The binder covered a long, mostly helical surface of a DNA repair protein from Faecalibaculum, whose sequence here may be a single domain. Leucines and basic residues lay at one end of this surface, a polar and partly acidic patch in the middle, and a largely nonpolar stretch beyond it. The binder, a 91-residue minibinder, met it mainly with its second and third helices.

Target sequence: MKEKELKKLSRLQLVDLLIESTEENERLKTLVQKLSDELESRRIECRKAGNIAQAALQLNGVFEAAQQAAEDYLNEIRQQTERAAP

Starting binder: SMVERLERQHEELARRAARLRSESARGLAQLFIDNFERDLRLYRVIRDNPGDDSEELLRAVRRFMANSIETFAYLVRLLEEADAEAAAASS

Modelled complex:
């Protein structure tokens, strides 16, 4: 269990995990902001073309790309965390 | 307490995310769900194993959790709006 593993960590290792949690939270915040910007950009483009329904139909591709980017990023952090653990 | 309030907000956000029709949107929300639950596990370990710096560490993790909830709440609103737009376009 991860809680048991955390109980065995030194204070230095615990501080490193807290720093990585901060960085991960900031990066997720950045991903959400990028998603918000992309959705608005697509809505604007469809308003120019006069097709709001078309913009809505394209949104699943945006969600899928954002999900993949977030998964790739979180996997990279997990690999770095596993290397740092004794 | 603040942590209990954040847990209730998290549970509500997770329930809202589960109602999203898009599998990709639900998958994205799951990453944020997992992130909060990691922070909550870290909080509980520090709380249950106090040391000289525990109050400072707990304050930091509570801030991480609060920030995560704000971000997750924003994400869920964006996804709900997009989900509703996609449903309207399909009907």
């Amino acid at each position: 269990m991860k809680e048991k593993e955390l109980k065995k960590l030194s204070r230095l290792q615990l501080v490193d995990l807290l720093i990585e949690s901060t960085e991960e939270n900031e990066r997720l915040k950045t991903l959400v902001q990028k998603l918000s910007d992309e959705l608005e950009s697509r809505r604007i483009e469809c308003r120019k073309a006069g097709n709001i329904a078309q913009a809505a139909l394209q949104l699943n591709g945006v969600f899928e790309a954002a999900q993949q980017a977030a998964e790739d990023y979180l996997n990279e952090i997990r690999q770095q965390t596993e290397r740092a653990a004794p | 307490s603040m942590v209990e309030r954040l847990e209730r907000q998290h549970e509500e956000l997770a329930r809202r995310a589960a109602r999203l029709r898009s599998e990709s949107a639900r998958g994205l929300a799951q990453l944020f769900i997992d992130n909060f639950e990691r922070d909550l596990r870290l909080y509980r370990v520090i709380r249950d194993n106090p040391g000289d710096d525990s109050e400072e560490l707990l304050r930091a993790v509570r801030r991480f959790m609060a920030n995560s909830i704000e971000t997750f709440a924003y994400l869920v609103r964006l996804l709900e709006e997009a989900d509703a737009e996609a449903a309207a376009a399909s009907s």

All structures and binding outcomes described here were predicted by computation, and none came from an experiment.

## Candidate 1: N35R

N35R, in the binder's second helix, was predicted to improve binding over the start. Asn35 had hydrogen-bonded to target Asn25 and rested against target Leu28. Arginine kept both contacts and also reached target Glu24, so its length and positive charge plausibly suited this acidic patch. The edit was carried forward.

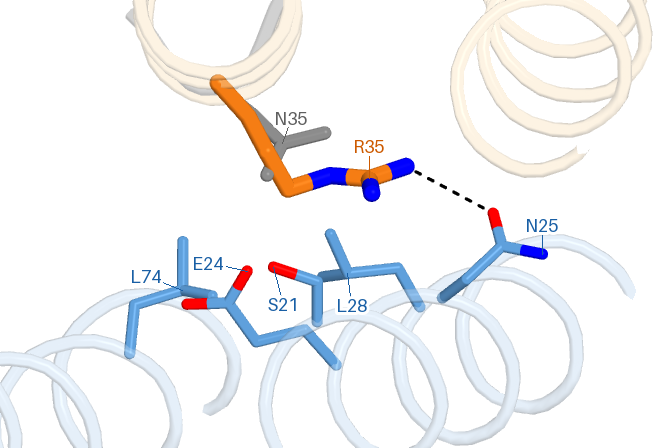
N35R beside target Ser21, Glu24, Asn25, Leu28 and Leu74, with the old side chain gray, the new one orange and target residues blue. Each close-up shows one of several predicted models, with close polar atoms joined by dashes; the text counts only contacts that most of the models share.

## Candidate 2: F64N

Predicted affinity increased with F64N, in the third helix. Phe64 had lain across target Leu18, Ser21 and Thr22. Asparagine hydrogen-bonded to target Thr22 and the backbone of Leu18, while its own backbone bonded to target Asn25. A small amide probably served these polar groups better than a ring that could only cover them. This candidate became the running best.

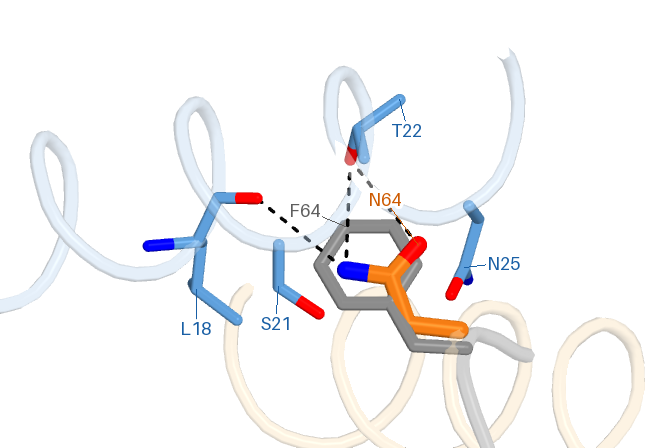
F64N with target Leu18, Ser21, Thr22 and Asn25.

## Candidate 3: L31G and A86L

Together, L31G in the second helix and A86L in the third left predicted binding about the same. Glycine gave up the leucine's contacts with target Ala70 and Glu71, whereas Leu86 reached target Ala56 and Leu59, where alanine had only grazed Ala56. A loss and a gain may have cancelled, or neither mattered much. Neither edit was kept.

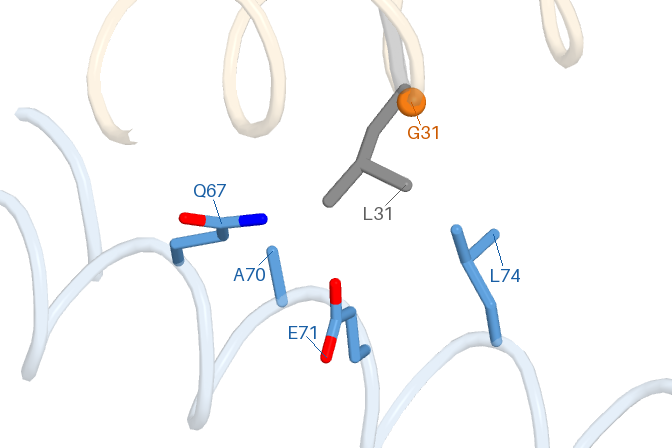
L31G with target Gln67, Ala70, Glu71 and Leu74.

## Candidate 4: S22P and R35Q

The pairing of S22P, in the loop before the second helix, with R35Q was computed to be neutral. Proline lost the serine's hydrogen bond to target Asn60 and its contact with Phe63. Gln35 lacked the arginine's salt bridge to target Glu24 but still touched Glu24 and Leu28 and bonded to Asn25. A neutral polar side chain may therefore do much of the job at position 35. The running best stood.

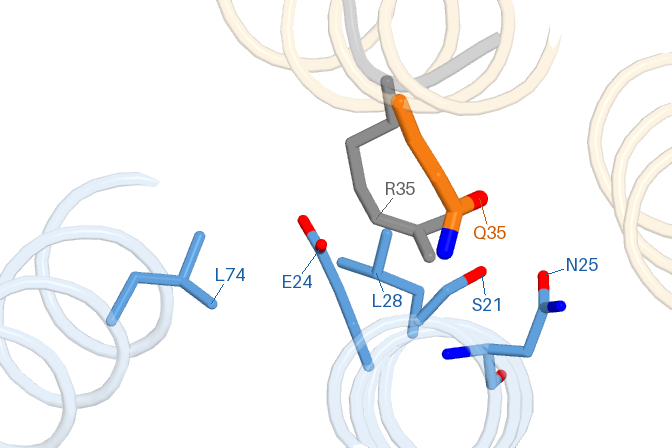
R35Q with target Ser21, Glu24, Asn25, Leu28 and Leu74.

## Candidate 5: F32Y

F32Y, in the second helix, made no appreciable difference to predicted affinity. Both rings sat against target Leu28 and Val32, and tyrosine added a hydrogen bond to the backbone of that leucine. A hydroxyl gives up bonds to water when it enters an interface, which may have offset the gain. Phe32 was retained.

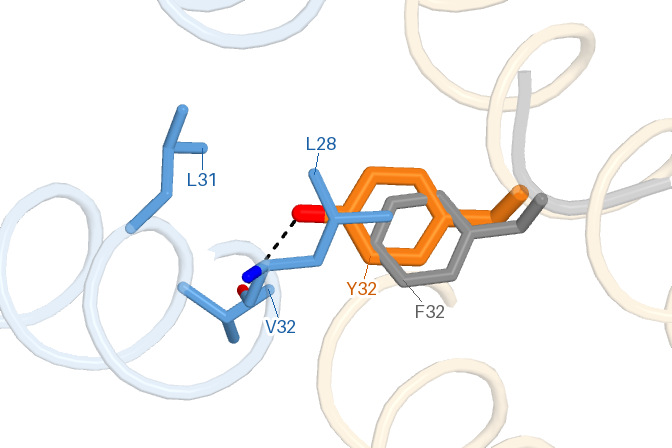
F32Y with target Leu28, Leu31 and Val32.

## Candidate 6: S54E and L78Y

S54E and L78Y, both in the third helix, were predicted to impair binding and were dropped. Position 54 only brushed target Arg11 before and after. Leu78 had leaned on target Ser36, and tyrosine added contact with Leu39 and hydrogen bonds to Glu40 and the Ser36 backbone. However, binder Tyr74 lost its own bond to Ser36. The larger ring may have disturbed its neighbor, although neither edit was tried alone.

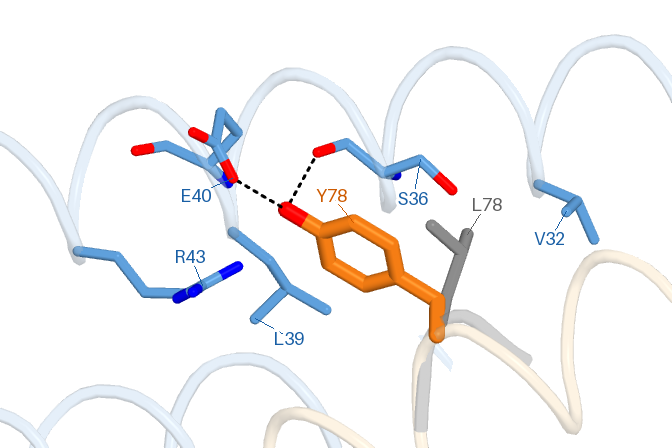
L78Y with target Val32, Ser36, Leu39, Glu40 and Arg43.

## Candidate 7: L79A and A89L

L79A and A89L, toward the end of the third helix, were computed to be favorable. Each position kept its partner, target Phe63 for residue 79 and target Ile52 for residue 89, and binder Leu78 gained contact with target Leu35. Less bulk at one site and more at the other may have seated the helix better, but the credit belonged to the pair. Both joined N35R and F64N in the running best.

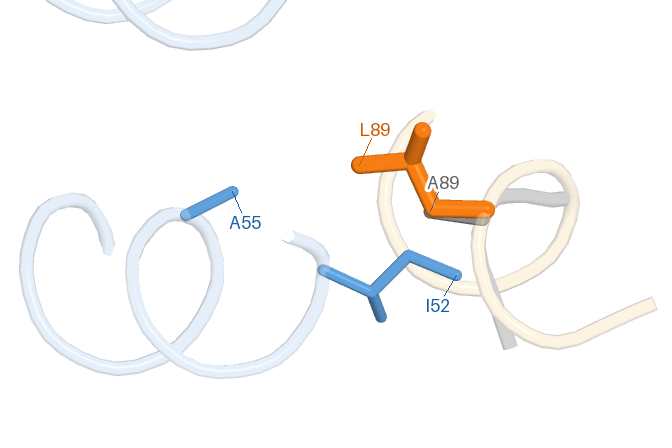
A89L with target Ile52 and Ala55.

## Candidate 8: R35A and G51E

Predicted affinity decreased when R35A was combined with G51E, in the loop between the second and third helices. Alanine abandoned the arginine's network with target Ser21, Glu24, Asn25, Leu28 and Leu74. Glu51 formed a salt bridge with target Arg11, which glycine had scarcely reached. That peripheral gain apparently could not repay the central loss, and both edits were discarded.

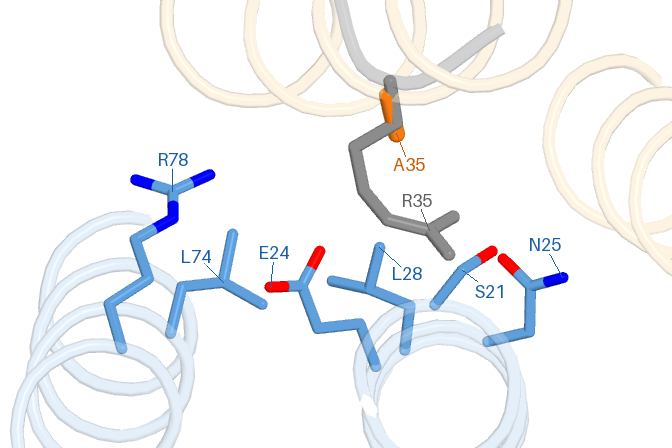
R35A with target Ser21, Glu24, Asn25, Leu28, Leu74 and Arg78.

## Candidate 9: L42W

L42W, in the second helix, was computed to be unfavorable. Leucine had touched target Leu14, while tryptophan spread over target Leu6, Leu17, Leu18 and Ser21. Meanwhile binder Arg35 lost a hydrogen bond to target Ser21, and binder Arg38 its salt bridge to target Glu20. The bulky ring seemed to gain nonpolar contact at the expense of the adjoining polar network. Leu42 stayed.

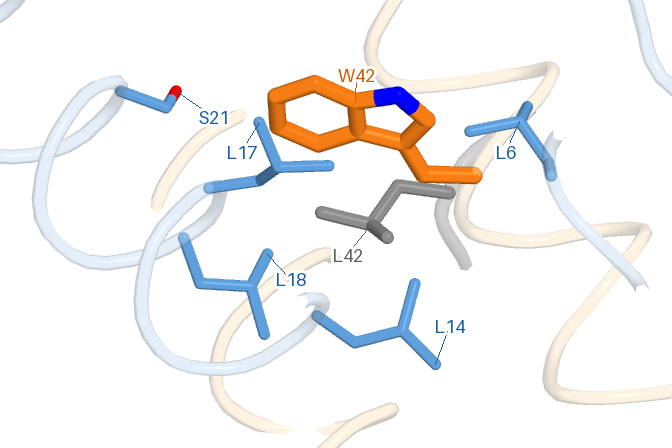
L42W with target Leu6, Leu14, Leu17, Leu18 and Ser21.

## Candidate 10: L28N

L28N, in the second helix, was predicted to impair binding severely and was not kept. Binder Leu28 had nestled against target Ala66 and Gln67. The variant could not be placed reliably on the target, so its contacts were unknown. A shorter, polar side chain presumably could not replace the leucine's nonpolar fit.

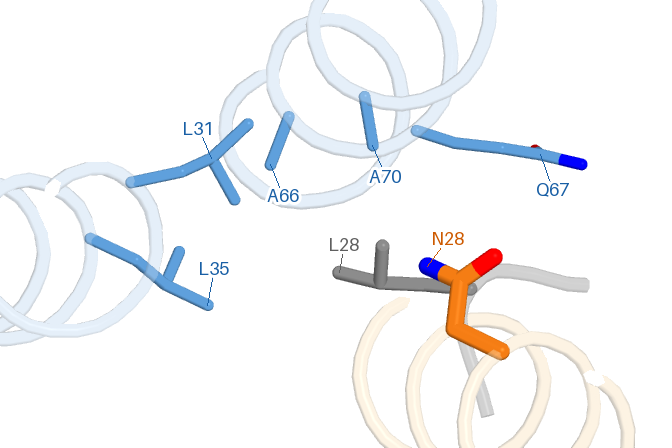
L28N, superimposed on the earlier design's pose, with target Leu31, Leu35, Ala66, Gln67 and Ala70.

## Candidate 11: D39A

With D39A, in the second helix, predicted affinity decreased. Asp39 had hydrogen-bonded to target Ser21, and alanine found no lasting partner. Binder Asn64 picked up a bond to that serine, but binder Arg38 lost its salt bridge to target Glu20. The aspartate may have helped organize the nearby arginines as well as bonding to the target, and it was retained.

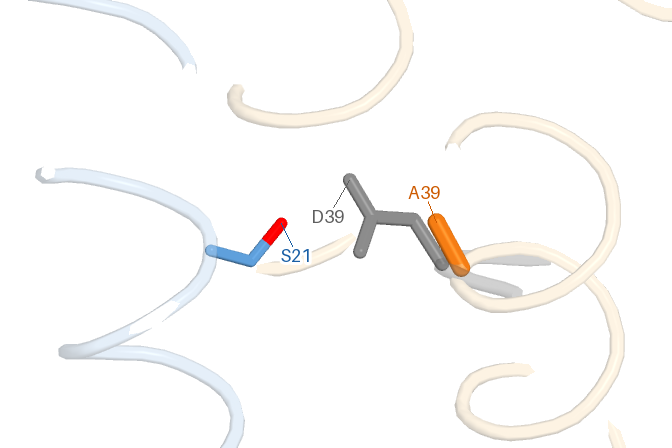
D39A with target Ser21.

## Candidate 12: L28Q and S68H

L28Q, together with S68H in the third helix, was computed to be strongly unfavorable. Gln28 still touched target Ala66 and Gln67 and added a backbone hydrogen bond to the latter, while position 68 remained at the fringe of target Asn25. Binder Arg35 and Arg38 each lost polar contact. Histidine's share was unknown, but a cost for burying an amide at position 28 would fit both this result and L28N. Neither edit was adopted.

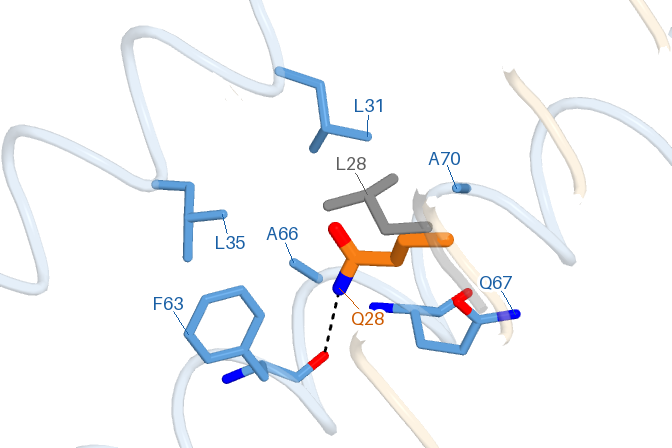
L28Q with target Leu31, Leu35, Phe63, Ala66, Gln67 and Ala70.

## Candidate 13: L31E and L57K

Predicted affinity decreased sharply with L31E and the third-helix edit L57K. Binder Leu31 had covered target Ala70, Glu71 and Leu74. Glutamate instead paired with target Arg27, near the like-charged Glu24. Lys57 met target Leu18 more fully than leucine had, but approached the positive Arg11. Binder Leu28 also lost hold of target Ala66 and Gln67. Since glycine at 31 had been tolerated in candidate 3, the new charges were a likelier cause than the loss of that leucine. The pair was rejected.

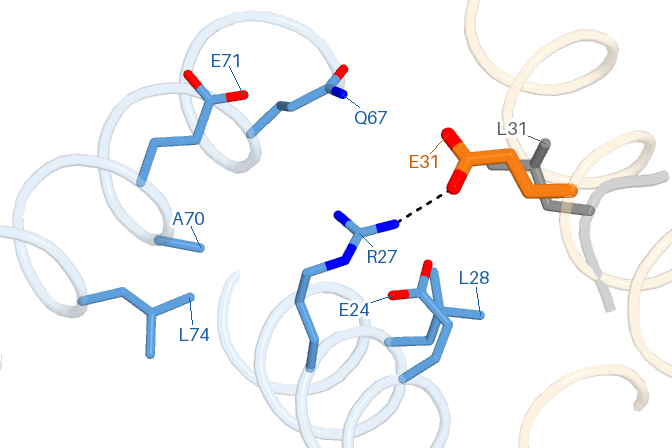
L31E with target Glu24, Arg27, Leu28, Gln67, Ala70, Glu71 and Leu74.

## Candidate 14: S24Y

S24Y, early in the second helix, was predicted to impair binding greatly. Serine had fitted against target Phe63 and Glu64. Tyrosine lay on target Leu35 and Leu39 instead, and the binder moved, its Ala25 leaving target Phe63 and its Leu28 leaving Ala66 and Gln67. The original arrangement probably had no room for a ring here. Ser24 was kept.

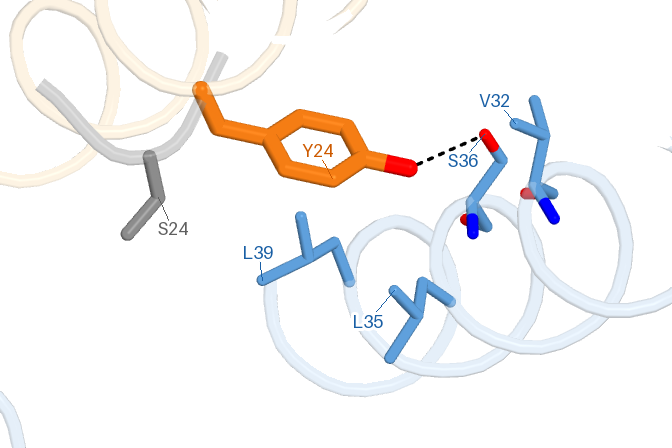
S24Y, with the old binder superimposed on the new pose, beside target Val32, Leu35, Ser36 and Leu39.

## Candidate 15: R5E

R5E, in the first helix, left predicted binding essentially unchanged. Neither arginine nor glutamate made persistent contact with the target, which probably explained why even a charge reversal mattered so little. The edit was not carried forward.

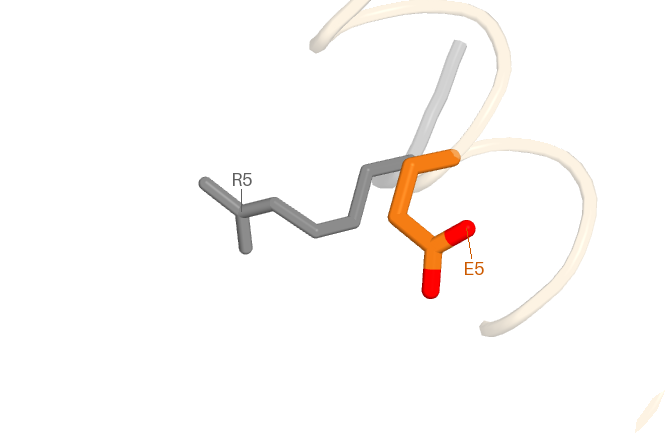
R5E, with no target residue near enough to be drawn.

## Candidate 16: R38Y

The second-helix edit R38Y was computed to be unfavorable. Arg38 had formed salt bridges with target Glu20 and Glu24, whereas tyrosine merely skimmed target Met1, Leu6 and Leu17. Removing a positive charge near target Arg78 apparently did not compensate for leaving the glutamates. Arg38 remained.

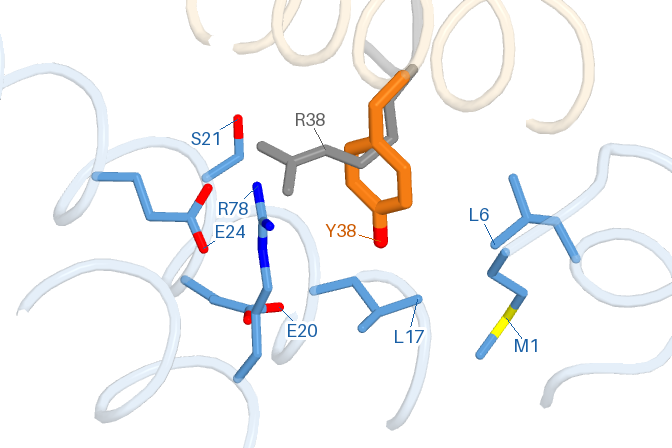
R38Y with target Met1, Leu6, Leu17, Glu20, Ser21, Glu24 and Arg78.

## Candidate 17: S22A

The loop edit S22A brought a large decrease in predicted affinity and was dropped. Ser22 had only lightly touched target Asn60 and Phe63 in the running best, and the variant gave no trustworthy binding arrangement. The contacts did not explain this. Nor was the missing hydroxyl a sufficient reason, since proline had been tolerated here in candidate 4.

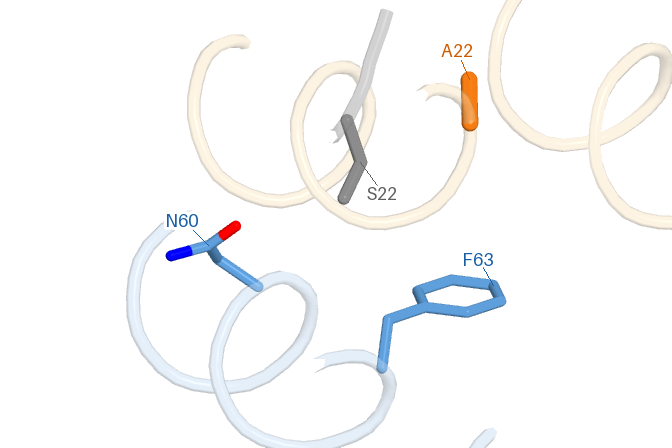
S22A, superimposed on the earlier design's pose, with target Asn60 and Phe63.

## Candidate 18: R35A

On its own, R35A was predicted to impair binding. The hydrogen bonds to target Ser21 and Asn25, the salt bridge to Glu24 and the packing against Leu28 and Leu74 all disappeared from this position. R35A could thus account for a decline like that of candidate 8 without G51E. Asparagine, glutamine and arginine had all reached target Asn25, which suggested that polar reach mattered here. Arg35 was retained.

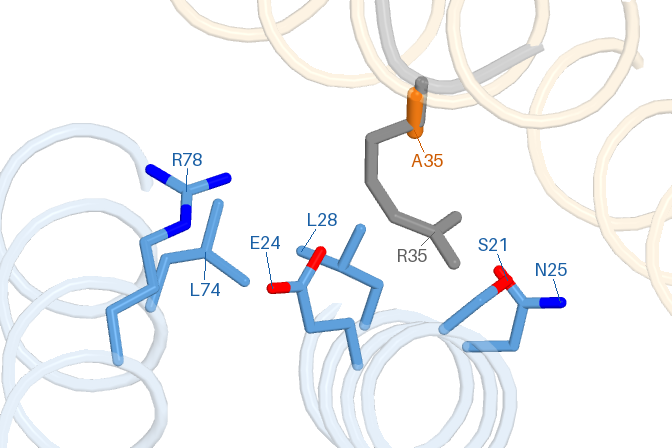
R35A alone, with target Ser21, Glu24, Asn25, Leu28, Leu74 and Arg78.

## Candidate 19: L75H

L75H, in the third helix, was computed to be neutral. Histidine preserved the leucine's contact with target Val32 and added Phe63, while binder Leu28 slipped off target Ala66. These small changes may have balanced, and the running best was unchanged.

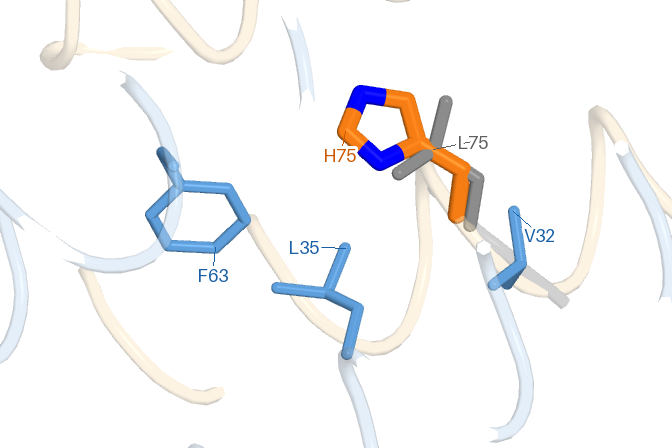
L75H with target Val32, Leu35 and Phe63.

## The overall best design

Candidate 7 was the overall best. It carried N35R, F64N, L79A and A89L, and its predicted binding was far better than that of the start, with a confidently modelled interface.

Final binder: SMVERLERQHEELARRAARLRSESARGLAQLFIDRFERDLRLYRVIRDNPGDDSEELLRAVRRNMANSIETFAYLVRLAEEADAEAAALSS

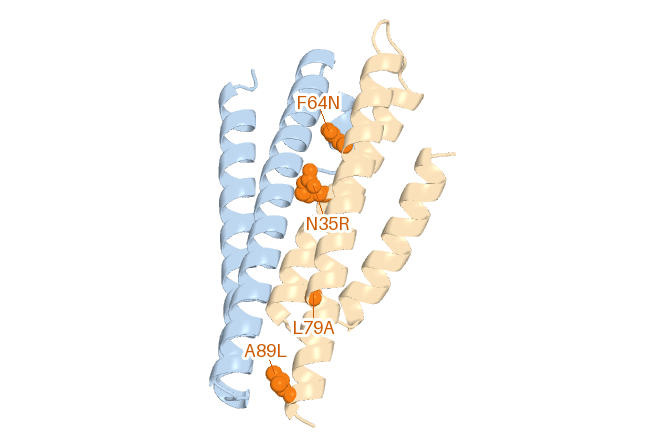
The final complex, with the target pale blue, the binder pale orange and side chains that differ from the start as orange spheres.

## What the predictions favored for this target

At the target's polar middle, from Glu20 to Asn25, the predictions favored matching polar side chains. These were arginine at binder position 35, where glutamine might also serve, arginine at 38 for the glutamates, aspartate at 39 for Ser21, and asparagine in place of phenylalanine at 64 for Thr22.

Around target Phe63 and Ala66, they favored a small residue at binder position 24 and a nonpolar leucine at 28. Alanine at 79 and leucine at 89 were favored as a pair. Binder position 32 accepted either phenylalanine or tyrosine, and 75 either leucine or histidine.

The predictions argued against large rings at binder positions 24 and 42, an amide at 28, tyrosine at 38, and alanine at 35, 39 or, for unclear reasons, 22. Paired edits also cast doubt on tyrosine at 78 and on charges at 31 and 57 that approached like charges on the target. Added contacts were a poor guide by themselves, especially when they came at the expense of the central polar network or the seating of binder Leu28.